# A nanobody against a helix, loop and strand of a monooxygenase

The nanobody covered a surface where a helix, a proline-rich loop and a strand meet on antibiotic biosynthesis monooxygenase from Microbacterium sp. JB110. All structures and binding effects described here were computed rather than measured.

Target sequence: MLAITTRRPSSLAGCATRRDAAMADHGTAGVLTAVVTMTVKPDREEDYLAFVTGVMETVHREEPDVLLYVMHRHPQLPHTFVWVERYASRAALEAHSGSVHMAAAFQELPQFLTAPPEILELEQSLPA

Starting nanobody: QVQLVETGGGLVQTGGSLRLSCKASGRTSSIKVMGWFRQAPGKERDFVAKIYIPYDWITYADSVKGRFTISRDNASNMVYLLMNNLKPEDTAVYYCAASRRQRSDLDEPEDYDYWGQGTQVTVSS

Structure prediction before any mutation:
Amino acid sequence: MLAITTRRPSSLAGCATRRDAAMADHGTAGVLTAVVTMTVKPDREEDYLAFVTGVMETVHREEPDVLLYVMHRHPQLPHTFVWVERYASRAALEAHSGSVHMAAAFQELPQFLTAPPEILELEQSLPA
Amino acid sequence: QVQLVETGGGLVQTGGSLRLSCKASGRTSSIKVMGWFRQAPGKERDFVAKIYIPYDWITYADSVKGRFTISRDNASNMVYLLMNNLKPEDTAVYYCAASRRQRSDLDEPEDYDYWGQGTQVTVSS
């Protein structure tokens, strides 16, 4: 998907574990949510779906600190897909967006799209 | 607290080429879009080109399409504007700009949060 921030590579994910992610979710500090909307060229939808299925599988396999990484078809808008993503921390997000597999995805995705992805970054409100 | 610094401006003959560079420093992780604007004497700042990060979605003003190329180097926080086949009407101060907002219609100066000091490009006939 789904870089939400600049593509500055960050290898720091050292404190992020599943236990730490669960603690962050309960305390809400550091957990980040992104909602990314992609509008796909009508004649490229099948190719887009095949491509992003591979990306999603790689993220699920290789990135334990990505807590949620799920695509939805928009119920009203044709060829429009909405990704909901949750990251255990800023470090997890930076590791995701700086990964080799996401760098490749970022280069390939524009060919399928009619517009730049719309990105909405959210922080949990409890500390606010 | 993002600083943008342009380099590469100068004097060039009609038909020539220049490459402008913009280095971003400071809190650059918040930048979603980088772009170039230009301002000729007595005129408003006009959109030239922009690039969305990280997908590298690129848009150009009609007047420069096919002659100018925007690109970026992810590792160095650099954005470039390669200007080919320059014309006297391209004479202007060129500004690098950056926005923390990500939308499809970032074509106006007020859409951008950070600005460089500008670099002069002069195209002689």

Numbering runs sequentially along each chain, without an antibody scheme. The binder's CDR2 lay over the target's helical F106 and P110 and the loop from L113 to P117. CDR3 met the end of that loop, and CDR1 reached target E121 on the strand. Each trial altered the incumbent, the best design so far, and was compared with it.

## The CDR2 contact patch and the CDR1 rim

In trial 1, introducing P to R at position 54 and W to N at position 57 lowered predicted affinity. Binder P54 had rested on target F106, and binder W57 had covered target P110 and L113 through P116. The variant had no reliable pose. Polar side chains probably suited this largely nonpolar patch poorly, though neither swap was tested alone.

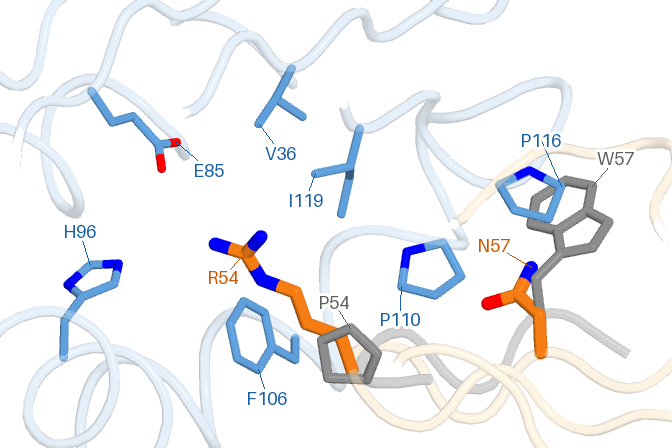
P to R at 54 and W to N at 57 near target F106, P110 and P116, with old side chains gray, new ones orange and target residues blue. Each close-up shows one of several predicted models, with close polar atoms joined by dashes; a bond that most other predictions lack is treated as absent in the text.

For trial 2, our model estimated that S to K at position 29 left binding about the same. The pose shifted, and CDR1 traded a backbone hydrogen bond with target T6 for packing against target E94, perhaps an even exchange. The starting design remained the incumbent.

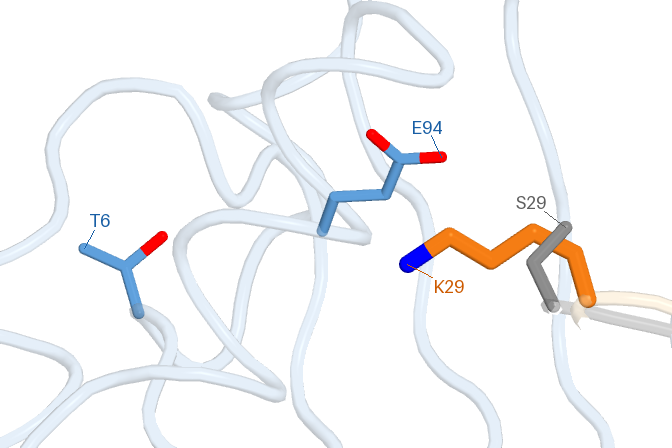
S to K at 29, with target T6 and E94.

With S to R at position 29, Y to R at position 55 and Q to E at position 102, predicted affinity declined in trial 3. No dependable pose emerged. Binder Y55 had touched target M1, M38, F106, L109 and P117, an unlikely home for a charge, but the swaps at the hydrogen-bonding S29 and Q102 may also have mattered.

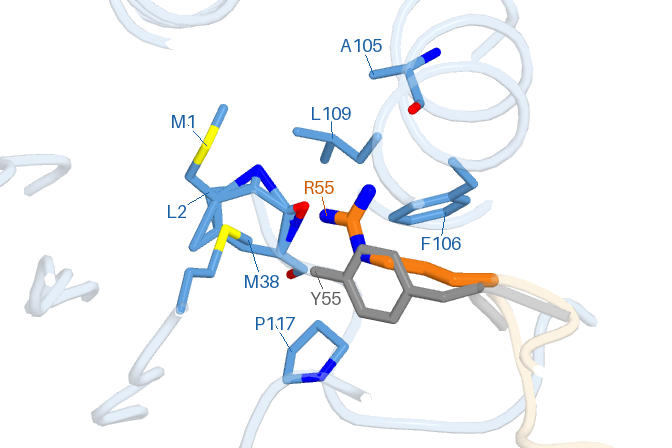
Y to R at 55, laid onto the earlier pose, near target M38, F106, L109 and P117.

Introducing P to L at position 54 in trial 4 greatly raised predicted affinity. Leucine still packed on target F106, but the pose moved and binder Y55 left target M38. In CDR3, Q102 gained a backbone-to-backbone hydrogen bond with target I119, and S104 gained hydrogen bonds to target E118. Replacing the rigid proline may have let the binder settle against the strand. This variant became the incumbent.

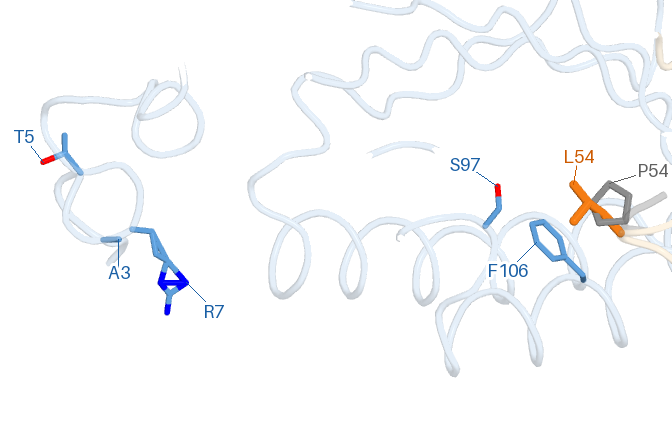
P to L at 54, with target S97 and F106.

In trial 5, our model estimated that L to Y at position 54 with Y to N at position 55 sharply diminished binding. Both original residues had packed on target F106, and the variant could not be placed with confidence. Tyrosine may have crowded the site, or asparagine covered it too poorly.

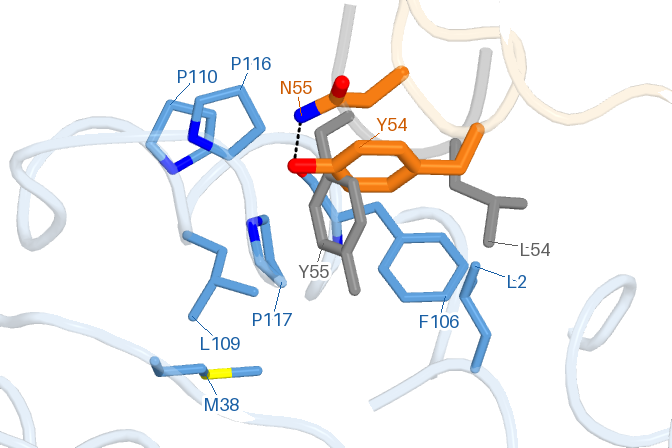
L to Y at 54 and Y to N at 55, near target F106, L109 and P117.

## CDR3 along the strand, CDR2 beside it

For the variant with Q to E at position 102, trial 6, predicted affinity fell steeply and the pose became uncertain. Binder Q102 had hydrogen-bonded to the backbone of target P117 and I119. Glutamate has nearly the same shape, but its side chain cannot donate a hydrogen bond, and its charge was probably unwelcome near target E118.

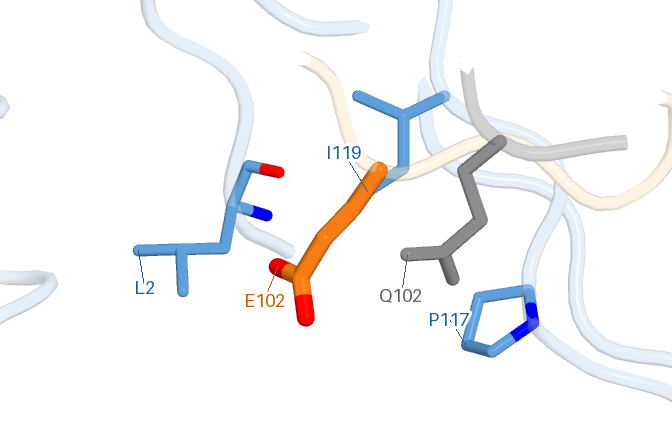
Q to E at 102, with target P117 and I119.

Trial 7 introduced L to P at position 54, Y to F at position 55 and R to N at position 103, greatly lowering predicted affinity. Binder F55 reached target M38 and I119, but N103 lost arginine's contact with target E118. The pose shifted, and the hydrogen bonds gained in trial 4 disappeared, although binder Q102 found another to the target I119 backbone. This roughly reversed trial 4, suggesting a role for the restored proline.

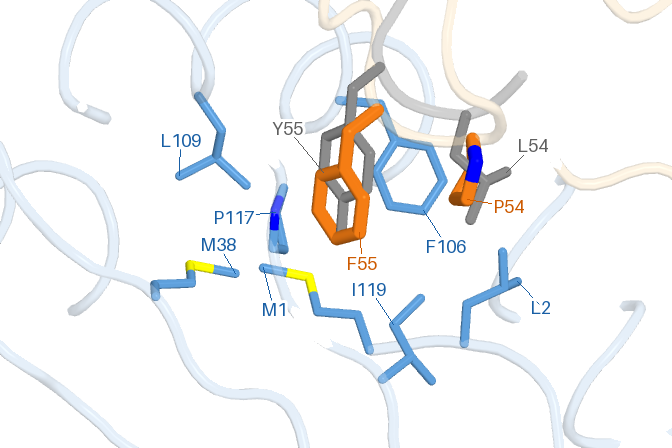
L to P at 54 and Y to F at 55, near target M38, F106 and I119.

Our model estimated in trial 8 that R to N at position 103 alone scarcely changed binding. Arginine had leaned on target E118, whereas asparagine only grazed E118 and I119. That contact seemed dispensable here, and the incumbent stayed.

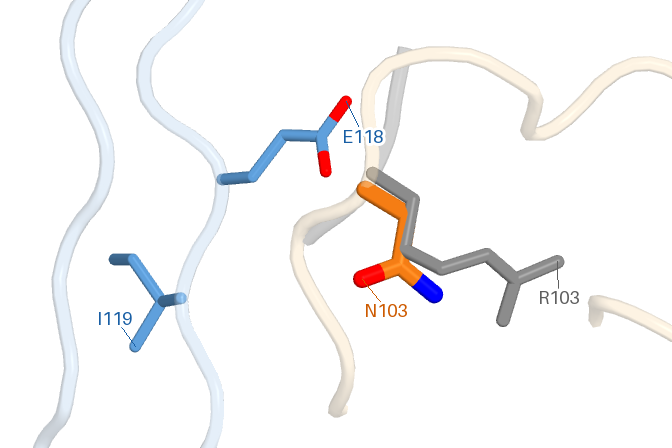
R to N at 103, with target E118 and I119.

With L to I at position 54 and Y to F at position 55, computed affinity declined in trial 9. The pose shifted, yet isoleucine still met target F106, and phenylalanine still met target F106, L109 and P117. The contacts did not explain the loss.

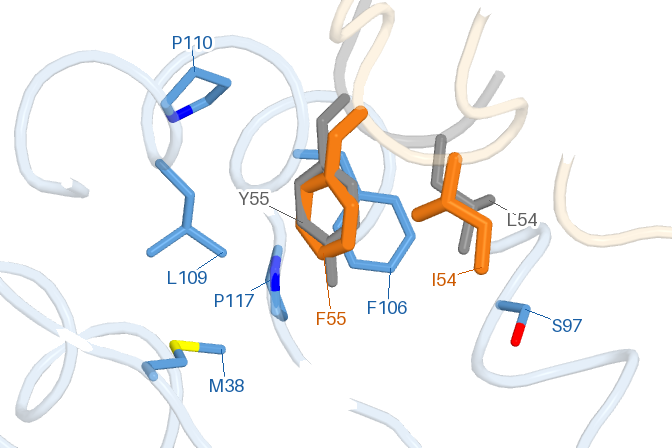
L to I at 54 and Y to F at 55, near target F106, L109 and P117.

Introducing S to V at position 104 in trial 10 lowered predicted affinity. Serine had hydrogen-bonded to target E118 through both backbone and side chain. Valine, in a shifted pose, merely brushed target A115, P116 and E118. Losing the polar contacts was the likely cost.

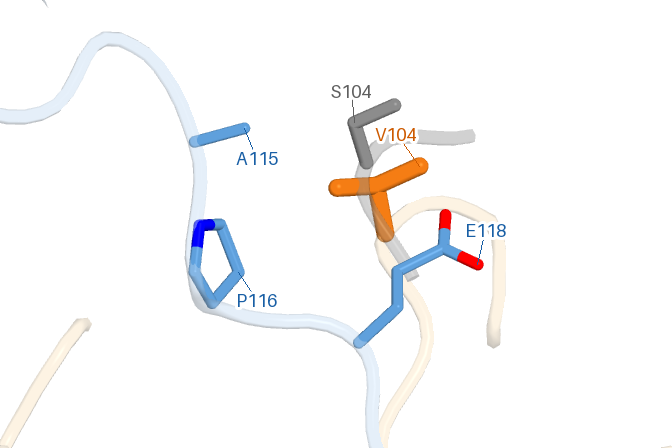
S to V at 104, with target A115, P116 and E118.

For trial 11, our model estimated that Y to L at position 52 greatly diminished binding, and no trustworthy pose remained. This CDR2 tyrosine had lain against target P116. Aromatic rings stack well on proline, and leucine presumably could not replace that flat face.

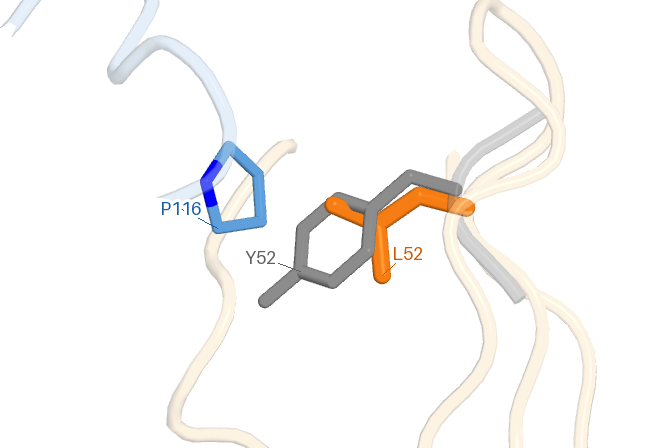
Y to L at 52, with target P116.

In trial 12, with Y to F at position 55 and Q to W at position 102, predicted affinity dropped sharply. Binder F55 touched target P110 in place of L109. Binder W102 kept a hydrogen bond to target P117 and packed along the strand, but lost the backbone pairing with target I119. The added bulk apparently did not make up for that pairing, though the swap at 55 may have contributed.

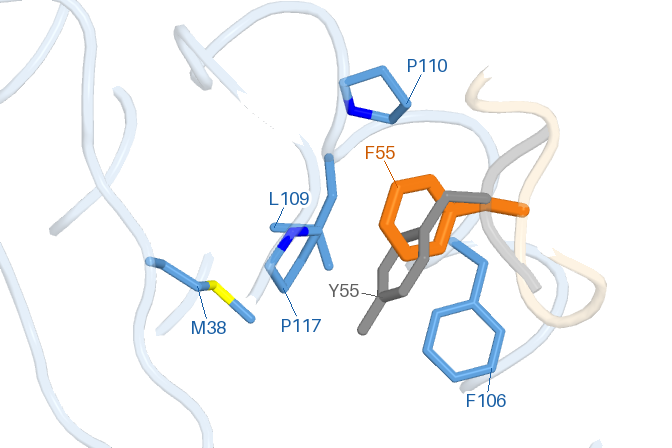
Y to F at 55, near target F106, L109, P110 and P117.

## The acidic residues and the helix face

Trial 13 introduced S to K at position 29, K to Y at position 32 and S to R at position 104, raising predicted affinity. Binder K29 packed on target E94, which serine had hardly reached. Binder Y32 replaced a salt bridge to target E121 with a hydrogen bond and packing on target I119 and E121. Binder R104 kept the backbone hydrogen bond to target E118 and lay against it and A115. Broader contact may have helped, but no single swap could be credited. All three entered the incumbent.

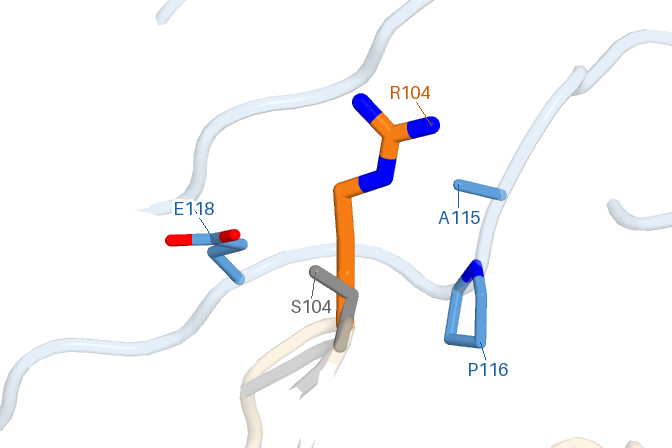
S to R at 104, with target A115, P116 and E118.

In trial 14, our model estimated that K to S at position 29, L to P at position 54 and Y to F at position 55 together greatly diminished binding. Binder S29 hydrogen-bonded to target R90 and E94, P54 still touched target F106, and F55 exchanged target P110 for M38. These contacts offered no clear explanation, although the same CDR2 pair had fared badly in trial 7.

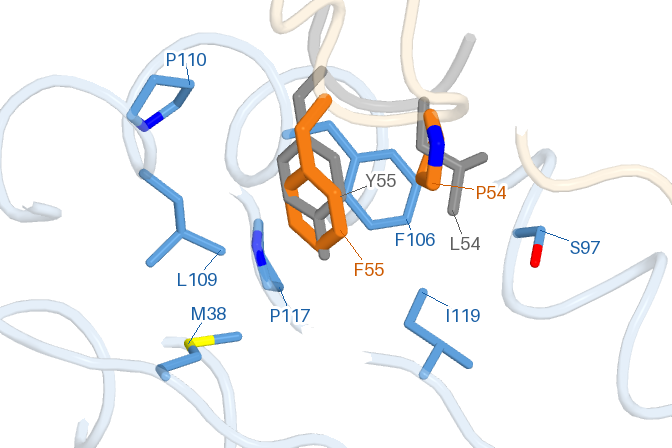
L to P at 54 and Y to F at 55, near target M38, F106 and P117.

For the variant with R to N at position 103, trial 15, predicted affinity declined. Packing on target E118 again dwindled to a faint touch. The contacts did not reveal why a swap tolerated in trial 8 was costly in this incumbent.

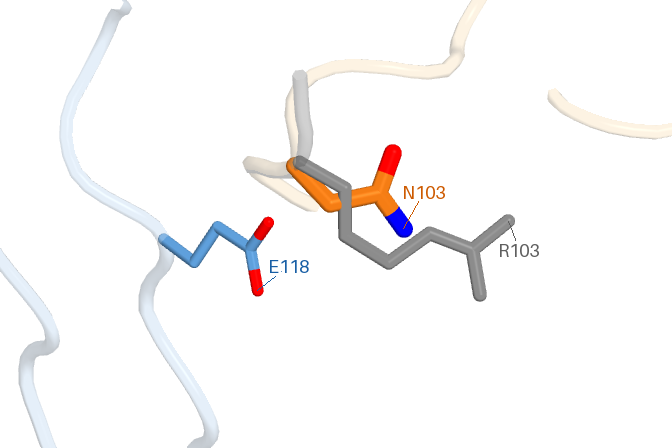
R to N at 103, with target E118.

Introducing Y to W at position 52, L to H at position 54 and Q to I at position 102 in trial 16 greatly lowered predicted affinity and left no credible pose. The swaps altered the binder's contacts with target P116, F106 and the strand backbone at once, so the cause could not be assigned.

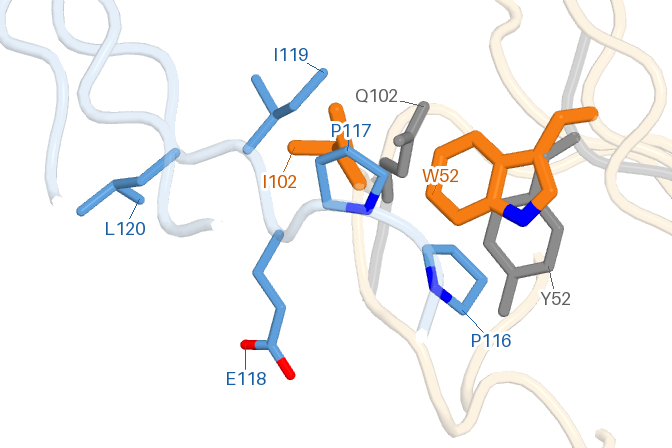
Y to W at 52 and Q to I at 102, laid onto the earlier pose, near target P116 through L120.

For trial 17, our model estimated that Y to V at position 55 with I to P at position 58 boosted binding. Binder V55 kept target F106 and P117 while releasing L109 and P110. Position 58 made no lasting target contact before or after, but binder R104 gained a hydrogen bond to the target P116 backbone. A smaller side chain or a stiffer CDR2 may have improved the seating. Both swaps were kept.

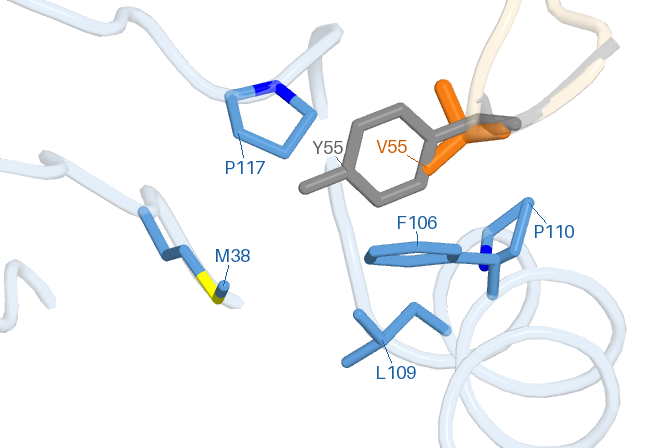
Y to V at 55, near target F106, L109, P110 and P117.

## What this surface wants

The trial 17 design was the best overall, with a confidently modelled interface and predicted binding far stronger than the start's. It carried the new residues K29, Y32, L54, V55, P58 and R104.

Final nanobody: QVQLVETGGGLVQTGGSLRLSCKASGRTKSIYVMGWFRQAPGKERDFVAKIYILVDWPTYADSVKGRFTISRDNASNMVYLLMNNLKPEDTAVYYCAASRRQRRDLDEPEDYDYWGQGTQVTVSS

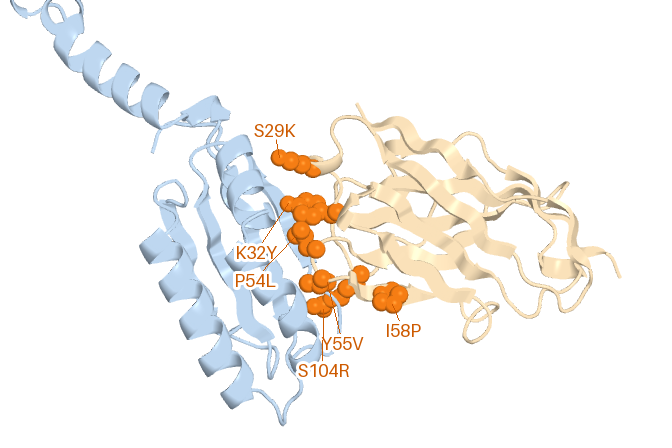
The final complex, with target pale blue, binder pale orange and changed side chains as orange spheres.

The predictions favored nonpolar cover from CDR2: leucine at 54 on target F106, tyrosine at 52 on target P116, and the retained tryptophan at 57 across the loop. Position 55 did not need a ring, at least alongside binder P58.

Along the strand, they favored neutral glutamine at 102, bonded to the target backbone, and a hydrogen-bonding side chain at 104. In the final design, binder R104 formed a salt bridge with target E118 and also bonded to target T39. Binder R103 was worth keeping, and the CDR1 residues K29 and Y32 met target E94 and E121, though binder R27 remained near the like charge of target R90.

The predictions argued against glutamate at 102, valine at 104, leucine at 52 and a return to proline at 54. Variants that put charged or small polar side chains on the CDR2 patch also fared poorly, though always with several swaps at once.